The surface our binder covers is a mostly helical patch on a metallopeptidase family protein, where aromatic and aliphatic side chains lie beside polar and charged ones. The structures and effects we discuss all come from computer prediction, and real binding may differ.

Here is the target, which may be one domain of the full protein: MFPVSRERFEAAVMQAIEAIPAEFQPYLEDIHFLVADDSGLRLFGLYEGAGVLAETNLPPRITLFKDTHEHFAESWQELETQVRRTLEHEIGHHFQMGEQELPH

And here is the starting minibinder, 68 residues long: MSNYRSRPPQAVAFARAIVQELPDSEIQEEIDALRNDPEAYDRKKGGGFPGFTDEEKIELLEEVLAEQ

Co-folded model of the target and the binder:
């Protein structure tokens, strides 16, 4: 367990968003990135949306769960790395939506 | 049919771009984890890039590794 302030966690999330390769940054402009304290399910993140190809006015949301990241990390470096992995995973859902072959 | 390049082009491009930034040793570690215990890999920390099968993830990782 490695507890951090909300501000420090939000900074890690912002840093992870900025680290996404530049060619994909325009696709992220439509996504609402949120921090929540606890999912109740030990989730790292959650993607809510119809995917990058959807024609809708409902913006997609990616939520990162602070308590889950704190629970499994043993250092700042582990927490920061996991935030980046969580973000990459949830952005992956954004690009895969509309695909009905395999649930993940 | 299990070719990772059959997935949406933006999803393929994104996954490849992320993997291309990893050191070769980390790419190999990911391949080994998927081959040795794919169920454990899928259960922990989101299981990598969503929407790819374990075989497709290995194909993507091996292709990027071979290109470098």
């Amino acid at each position: 367990m490695f507890p951090v302030s909300r501000e420090r966690f939000e900074a890690a999330v912002m840093q992870a968003i900025e680290a996404i390769p530049a060619e994909f940054q325009p696709y992220l402009e439509d996504i609402h990135f949120l921090v929540a304290d606890d999912s109740g399910l030990r989730l790292f993140g959650l993607y809510e949306g119809a995917g990058v190809l959807a024609e809708t006015n409902l913006p997609p949301r990616i939520t990162l769960f602070k308590d889950t990241h704190e629970h499994f990390a043993e250092s700042w470096q582990e927490l920061e790395t996991q935030v980046r992995r969580t973000l990459e995973h949830e952005i992956g859902h954004h690009f895969q939506m509309g695909e009905q072959e395999l649930p993940h | 049919m299990s070719n990772y390049r059959s997935r949406p082009p933006q999803a393929v491009a994104f996954a490849r771009a992320i993997v291309q930034e990893l050191p070769d040793s980390e790419i190999q570690e990911e391949i080994d984890a998927l081959r040795n215990d794919p169920e454990a890999y899928d259960r922990k920390k989101g299981g990598g890039f969503p929407g790819f099968t374990d075989e497709e993830k290995i194909e993507l990782l091996e292709e990027v590794l071979a290109e470098q």

The binder's first helix lies across target residues F24 and F95, while a loop following its third helix runs past target H89. Each mutant is compared with its parent, the best design so far. Replacements always refer to the binder.

## Positions 10, 14 and 48

What does Q10I+F14N+G48Q do to binding? It is predicted to become much weaker, and the mutant finds no reliable placement. In the parent, F14 nestles among target I20, F24, E88, I91, G92 and F95, Q10 rests against target Y27 and F95, and the G48 backbone hydrogen-bonds to target H89. A small polar asparagine would fill the F14 pocket poorly, though any of the three replacements could contribute.

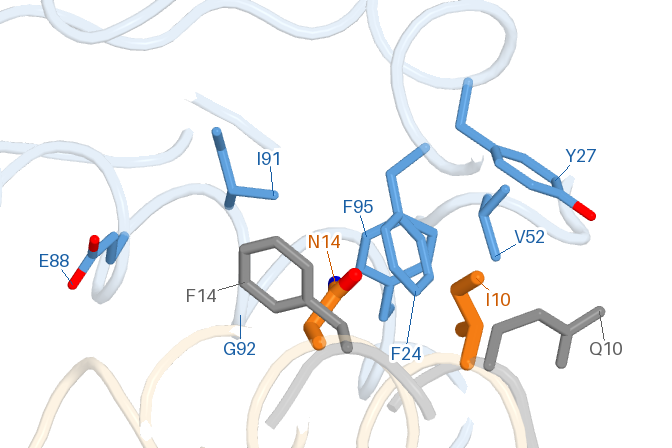
F14N and Q10I laid onto the parent's pose near target F24, Y27 and F95, with old side chains gray, new ones orange and target residues blue. Throughout, dashed lines are the polar contacts of just the one model drawn; a bond that most other predictions lack is treated as absent in the text.

## Position 11

Does A11V bind more or less avidly than the parent? Far less avidly, the prediction says, again without a dependable pose. A11, on the first helix, sits against target F95 and Q96. Valine adds only two methyl groups, so we infer that this spot has little room for a branched side chain.

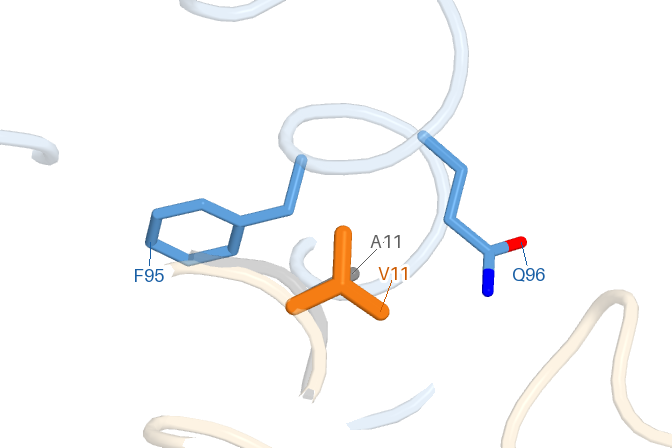
A11V beside target F95 and Q96.

## Position 46

True or false: G46Q weakens binding? False; predicted binding hardly moves. The glutamine keeps this loop position's backbone hydrogen bond to target H89, leans on F44 and adds hydrogen bonds to Q82 and T86. These bring no clear gain, perhaps because such groups already bond well with water. We keep the parent.

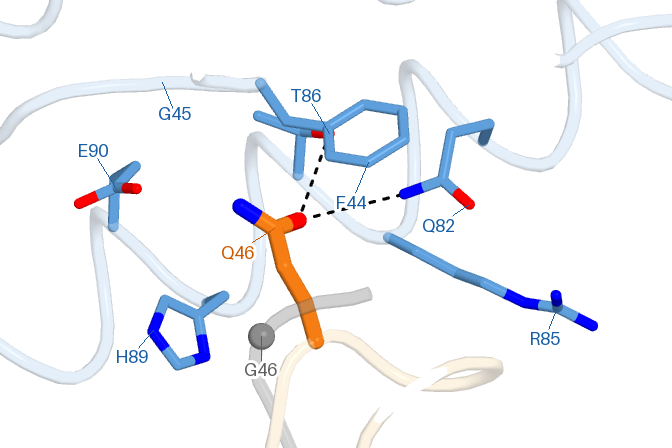
G46Q among target F44, Q82, T86 and H89.

## Position 18

What follows from I18R? Binding is expected to weaken. I18, on the first helix, touches target P21 and E88. Arginine forms a salt bridge with E88 but gives up P21, and the binder's G48 loses its bond to target H89. The new charge pair apparently cannot repay those losses.

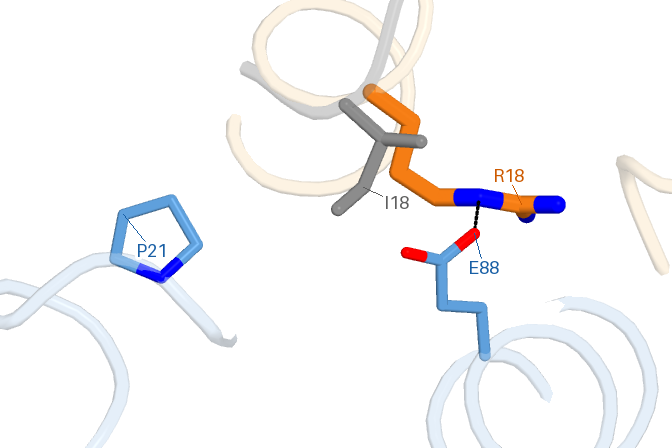
I18R with target P21 and E88.

## Positions 11, 13 and 45

Would you expect A11S+A13L+K45M to bind more or less avidly? Less avidly, by prediction. S11 keeps alanine's neighbours and adds a hydrogen bond to target Q96, L13 still meets target F24, and M45, on the third helix, moves from target Q82 to R85. These contacts offer no clear explanation for the decline.

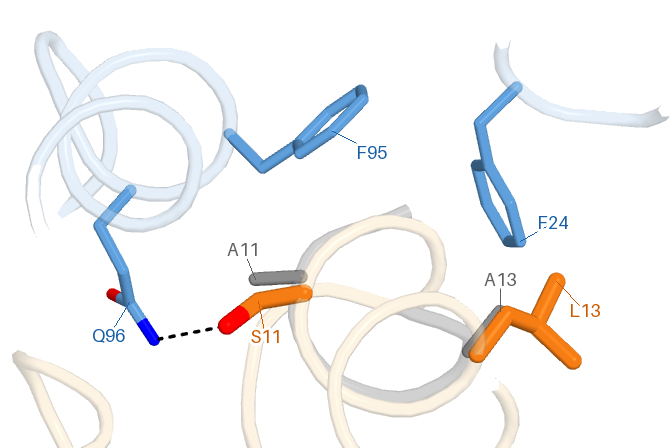
A11S and A13L near target F24, F95 and Q96.

## Positions 8, 13, 30 and 46

True or false: P8E+A13L+E30K+G46E makes a weaker binder? True, as modelled. On the second helix, E30K turns a salt bridge with target R85 into a meeting of like charges, although E46 now pairs with that arginine. E8 loses proline's contacts with target Q96 and E99, L13 stays on target F24, and G48 lets go of target H89. Charge repulsion is one plausible cost among several.

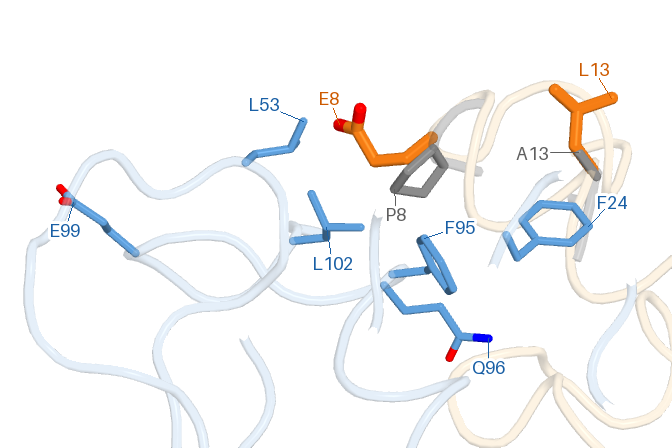
P8E and A13L with target F24, L53, F95, Q96 and E99.

## Positions 18, 30 and 50

How does I18V+E30V+P50N affect binding? The prediction is much weaker binding, with no trustworthy pose. The parent's P50 lies against target H89, G92 and H93, its backbone bonded to Q96. Asparagine may loosen that loop, while V30 cannot form a salt bridge and V18 offers less surface. We cannot separate these effects.

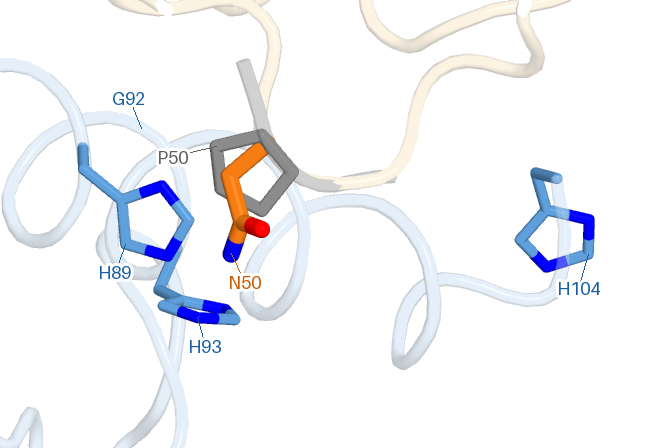
P50N beside target H89, G92 and H93.

## Positions 11, 14 and 17

Is A11S+F14Y+A17W more or less avid than the parent? Less avid, in the model. S11 and Y14 hydrogen-bond to the target backbone at F95 and E88, respectively, but Y14 loses target I20. W17 spreads beyond target F24 to I20, P21 and E88. The binder shifts, and its G48 and P50 lose their backbone bonds, suggesting that extra bulk on the helix displaces the loop.

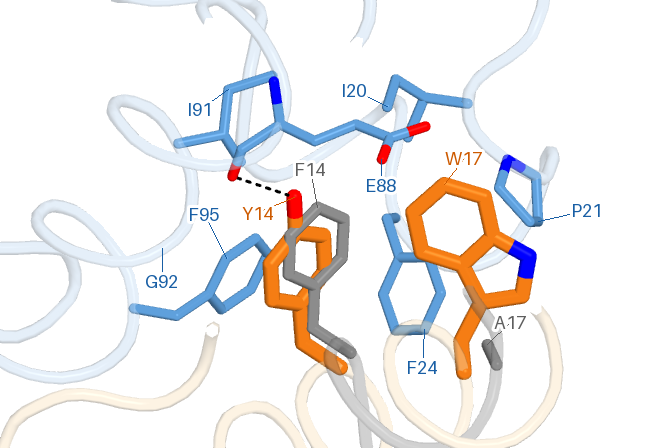
F14Y and A17W among target I20, P21, F24, E88 and F95.

## Positions 13, 18 and 45

True or false: A13M+I18H+K45L weakens binding? True, and the predicted drop is large. M13 stays against target F24, and L45 trades target Q82 for R85. H18 hydrogen-bonds to target E88 but, like arginine earlier, abandons P21. That hints at a preference for a nonpolar residue at 18, without explaining the size of the drop.

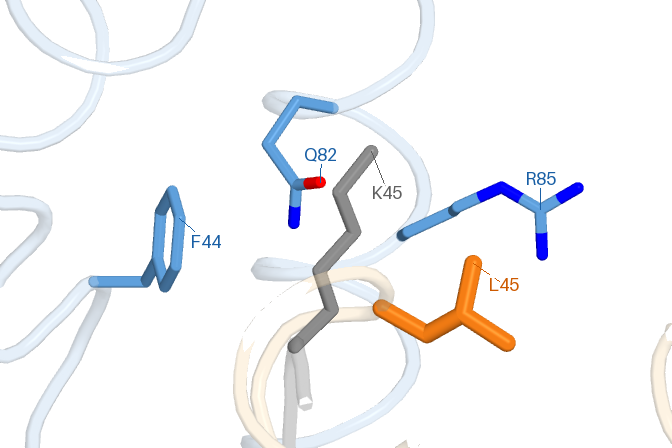
K45L near target F44, Q82 and R85.

## Positions 7, 10 and 46

What consequence does R7Q+Q10M+G46Q have? Predicted binding becomes stronger. In the loop before the first helix, R7 only grazes target Q96, whereas Q7 hydrogen-bonds to it. M10 keeps target Y27 and F95 and adds V52, nonpolar company that suits methionine. Q46 again reaches target F44 and T86. Since G46Q alone changes little, the gain probably involves position 7, position 10 or both. This mutant becomes the parent.

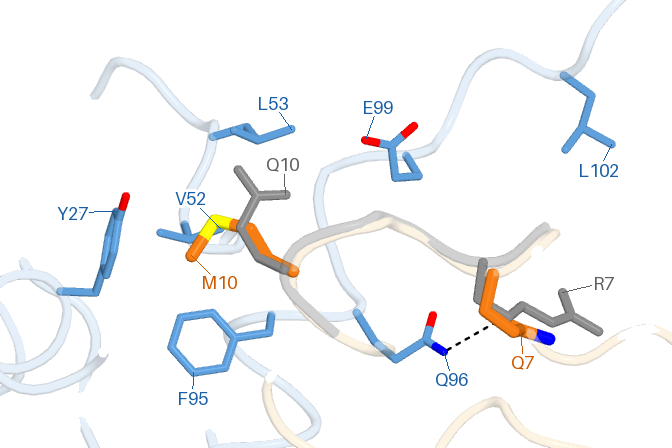
Q10M and R7Q with target Y27, V52, F95 and Q96.

## Positions 10, 20 and 46

Does M10L+Q20E+Q46G bind more or less avidly? About equally, as computed. Leucine meets the same target residues as methionine, and binder position 20 makes no lasting contact either way. G46 gives up target F44 and T86 but retains the backbone bond to H89, again suggesting that the glutamine side chain is dispensable. The parent stays.

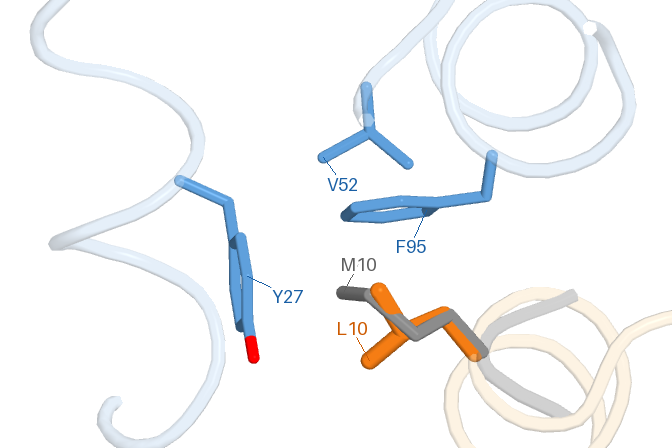
M10L against target Y27, V52 and F95.

## Position 45

True or false: K45Y makes a weaker binder? False; it is predicted to be stronger. In this parent, K45 lies against target R85, positive beside positive. Tyrosine keeps the contact without that repulsion, although binder K44 now approaches R85. An aromatic ring also suits arginine's flat charged group, which may matter, since the earlier mutants with neutral methionine or leucine here bring no gain. We carry Y45 forward.

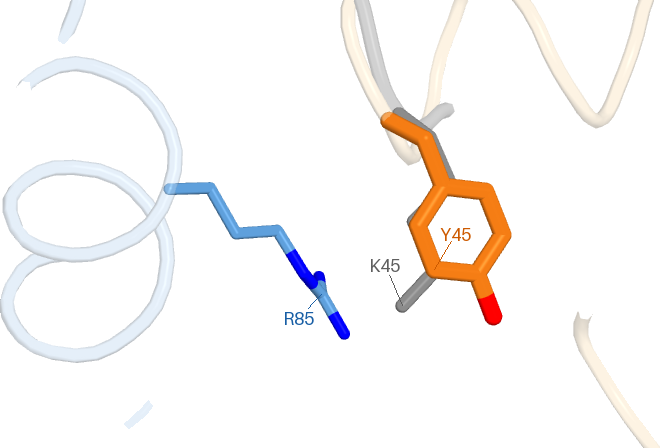
K45Y beside target R85.

## Positions 11, 45 and 52

What happens with A11E+Y45M+F52M? Binding is expected to become much weaker. E11 presses a larger, charged side chain against target G92, F95 and Q96, and binder Q7 and P8 both lose Q96. M45 still touches target R85, without a ring, and M52 loses phenylalanine's faint contact with target Q96. Crowding at 11 would fit the valine result, but is not isolated here.

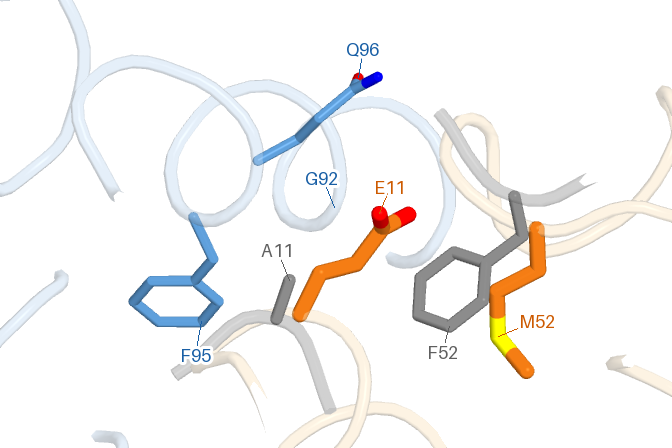
A11E and F52M near target G92, F95 and Q96.

## Positions 1, 25, 30 and 33

Will M1Q+S25E+E30Q+A33L bind more or less avidly? More avidly, the model predicts. None of these positions holds a steady target contact before or after; in this parent, E30 has already lost its salt bridge. However, binder E26 now pairs with target R85. The three replacements on the second helix may help position it, though that is only an inference. All four replacements pass into the new parent.

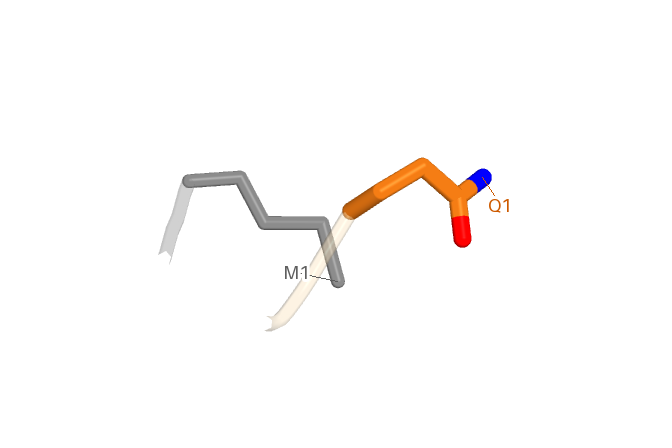
M1Q, with the old binder laid onto the new pose and no target residue close enough to draw.

## Position 8

True or false: P8I weakens binding? True, according to the prediction. P8 rests on target Q96, while isoleucine finds no lasting partner. Binder Q7 and P50 also lose their hydrogen bonds to Q96. Proline's rigid ring probably holds this loop in a shape that supports those contacts.

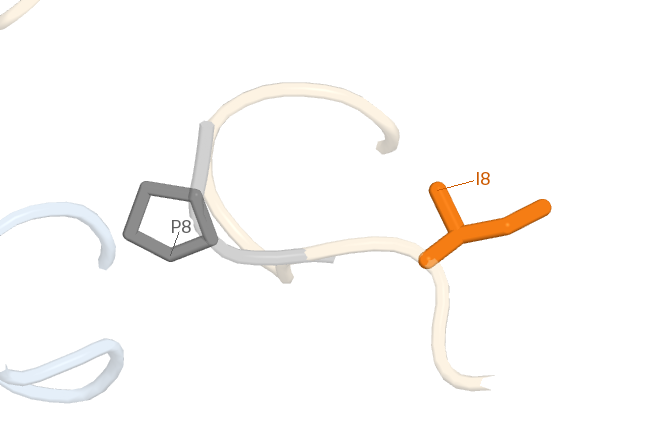
P8I, with the old binder laid onto the new pose and no target residue within drawing range.

## Positions 10, 18, 26 and 46

What does M10Y+I18M+E26D+Q46A do? Predicted binding falls sharply. Y10 gains target V52 and L53 but leaves F24, which M10 touches in this parent. M18 adds target I20, and A46 keeps only the backbone bond to target H89. D26 loses the salt bridge to target R85, plausibly because aspartate is one carbon shorter. No single replacement can be blamed.

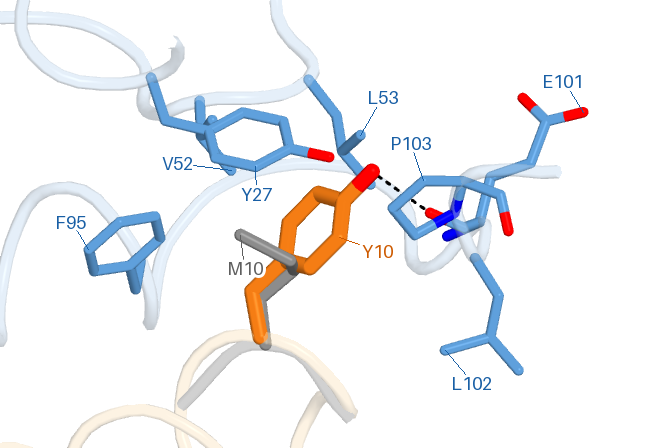
M10Y among target Y27, V52, L53 and F95.

## Positions 7, 17, 26 and 45

Is Q7M+A17L+E26D+Y45L more or less avid than the parent? Far less avid, as modelled. M7 cannot make glutamine's hydrogen bond to target Q96, D26 again misses target R85, and L45 meets that arginine without a ring. L17 adds target E23, but binder A13 loses target F24 and P50 loses its bond to Q96. Several small losses may be adding up.

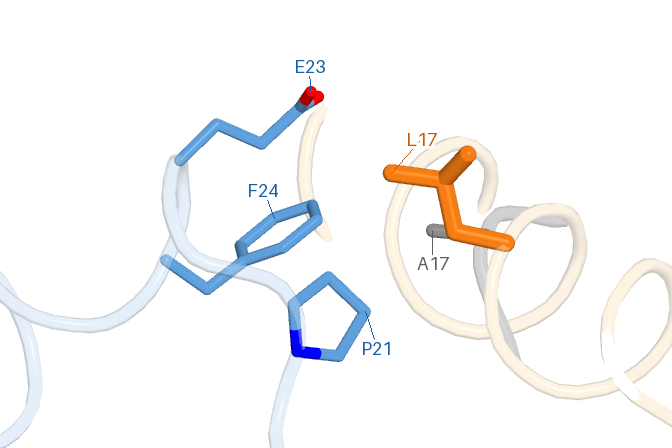
A17L with target P21, E23 and F24.

## Positions 21, 44 and 50

True or false: E21Y+K44W+P50S makes a weaker binder? True, by prediction. Y21 settles against target P21, and W44 reaches target F72, Q82 and the R85 backbone. S50 hydrogen-bonds to the target backbone at H89 and H93 but drops proline's bond to Q96. Losing the loop's rigidity may outweigh the added contacts.

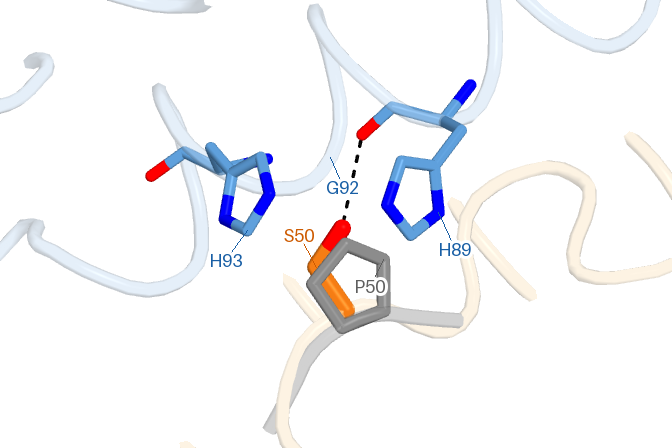
P50S beside target H89, G92 and H93.

## What the target asks of a binder

The best design carries M1Q+R7Q+Q10M+S25E+E30Q+A33L+K45Y+G46Q and is predicted to bind far better than the start, in a well-defined pose.

Its sequence is: QSNYRSQPPMAVAFARAIVQELPDEEIQEQIDLLRNDPEAYDRKYQGGFPGFTDEEKIELLEEVLAEQ

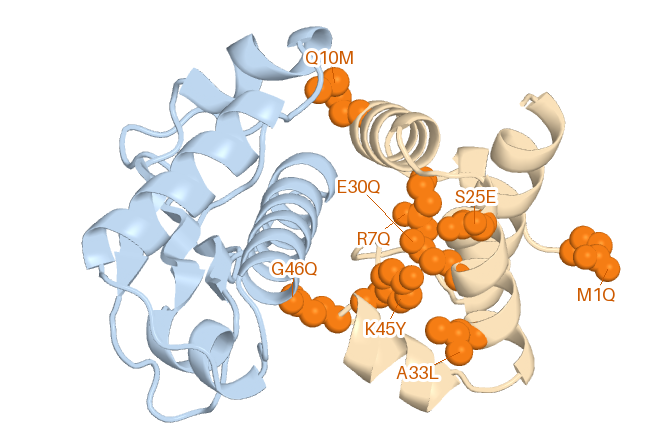
The whole final complex, target pale blue and binder pale orange, with side chains that differ from the start as orange spheres.

The predictions favor a nonpolar face on the binder's first helix: F14 in the pocket lined by target F24, I91 and F95, methionine or leucine at 10, and isoleucine at 18 against target P21. Alanine is favored at 11 and remains the safest choice at 13 and 17, where larger residues appear only in combinations that fare worse.

Around this core, the modelled interface uses binder Q7 and P8 at target Q96, and Y45 and E26 at target R85. The loop holds target H89 through the backbones of 46 and G48 and the ring of P50, with glutamine or glycine both acceptable at 46.

The predictions argue against branching at 11, arginine at 18 and giving up P8. Less certainly, they argue against replacing F14 or P50, shortening E26 and placing lysine near target R85. A new hydrogen bond or salt bridge is not enough when it costs the close fit already there.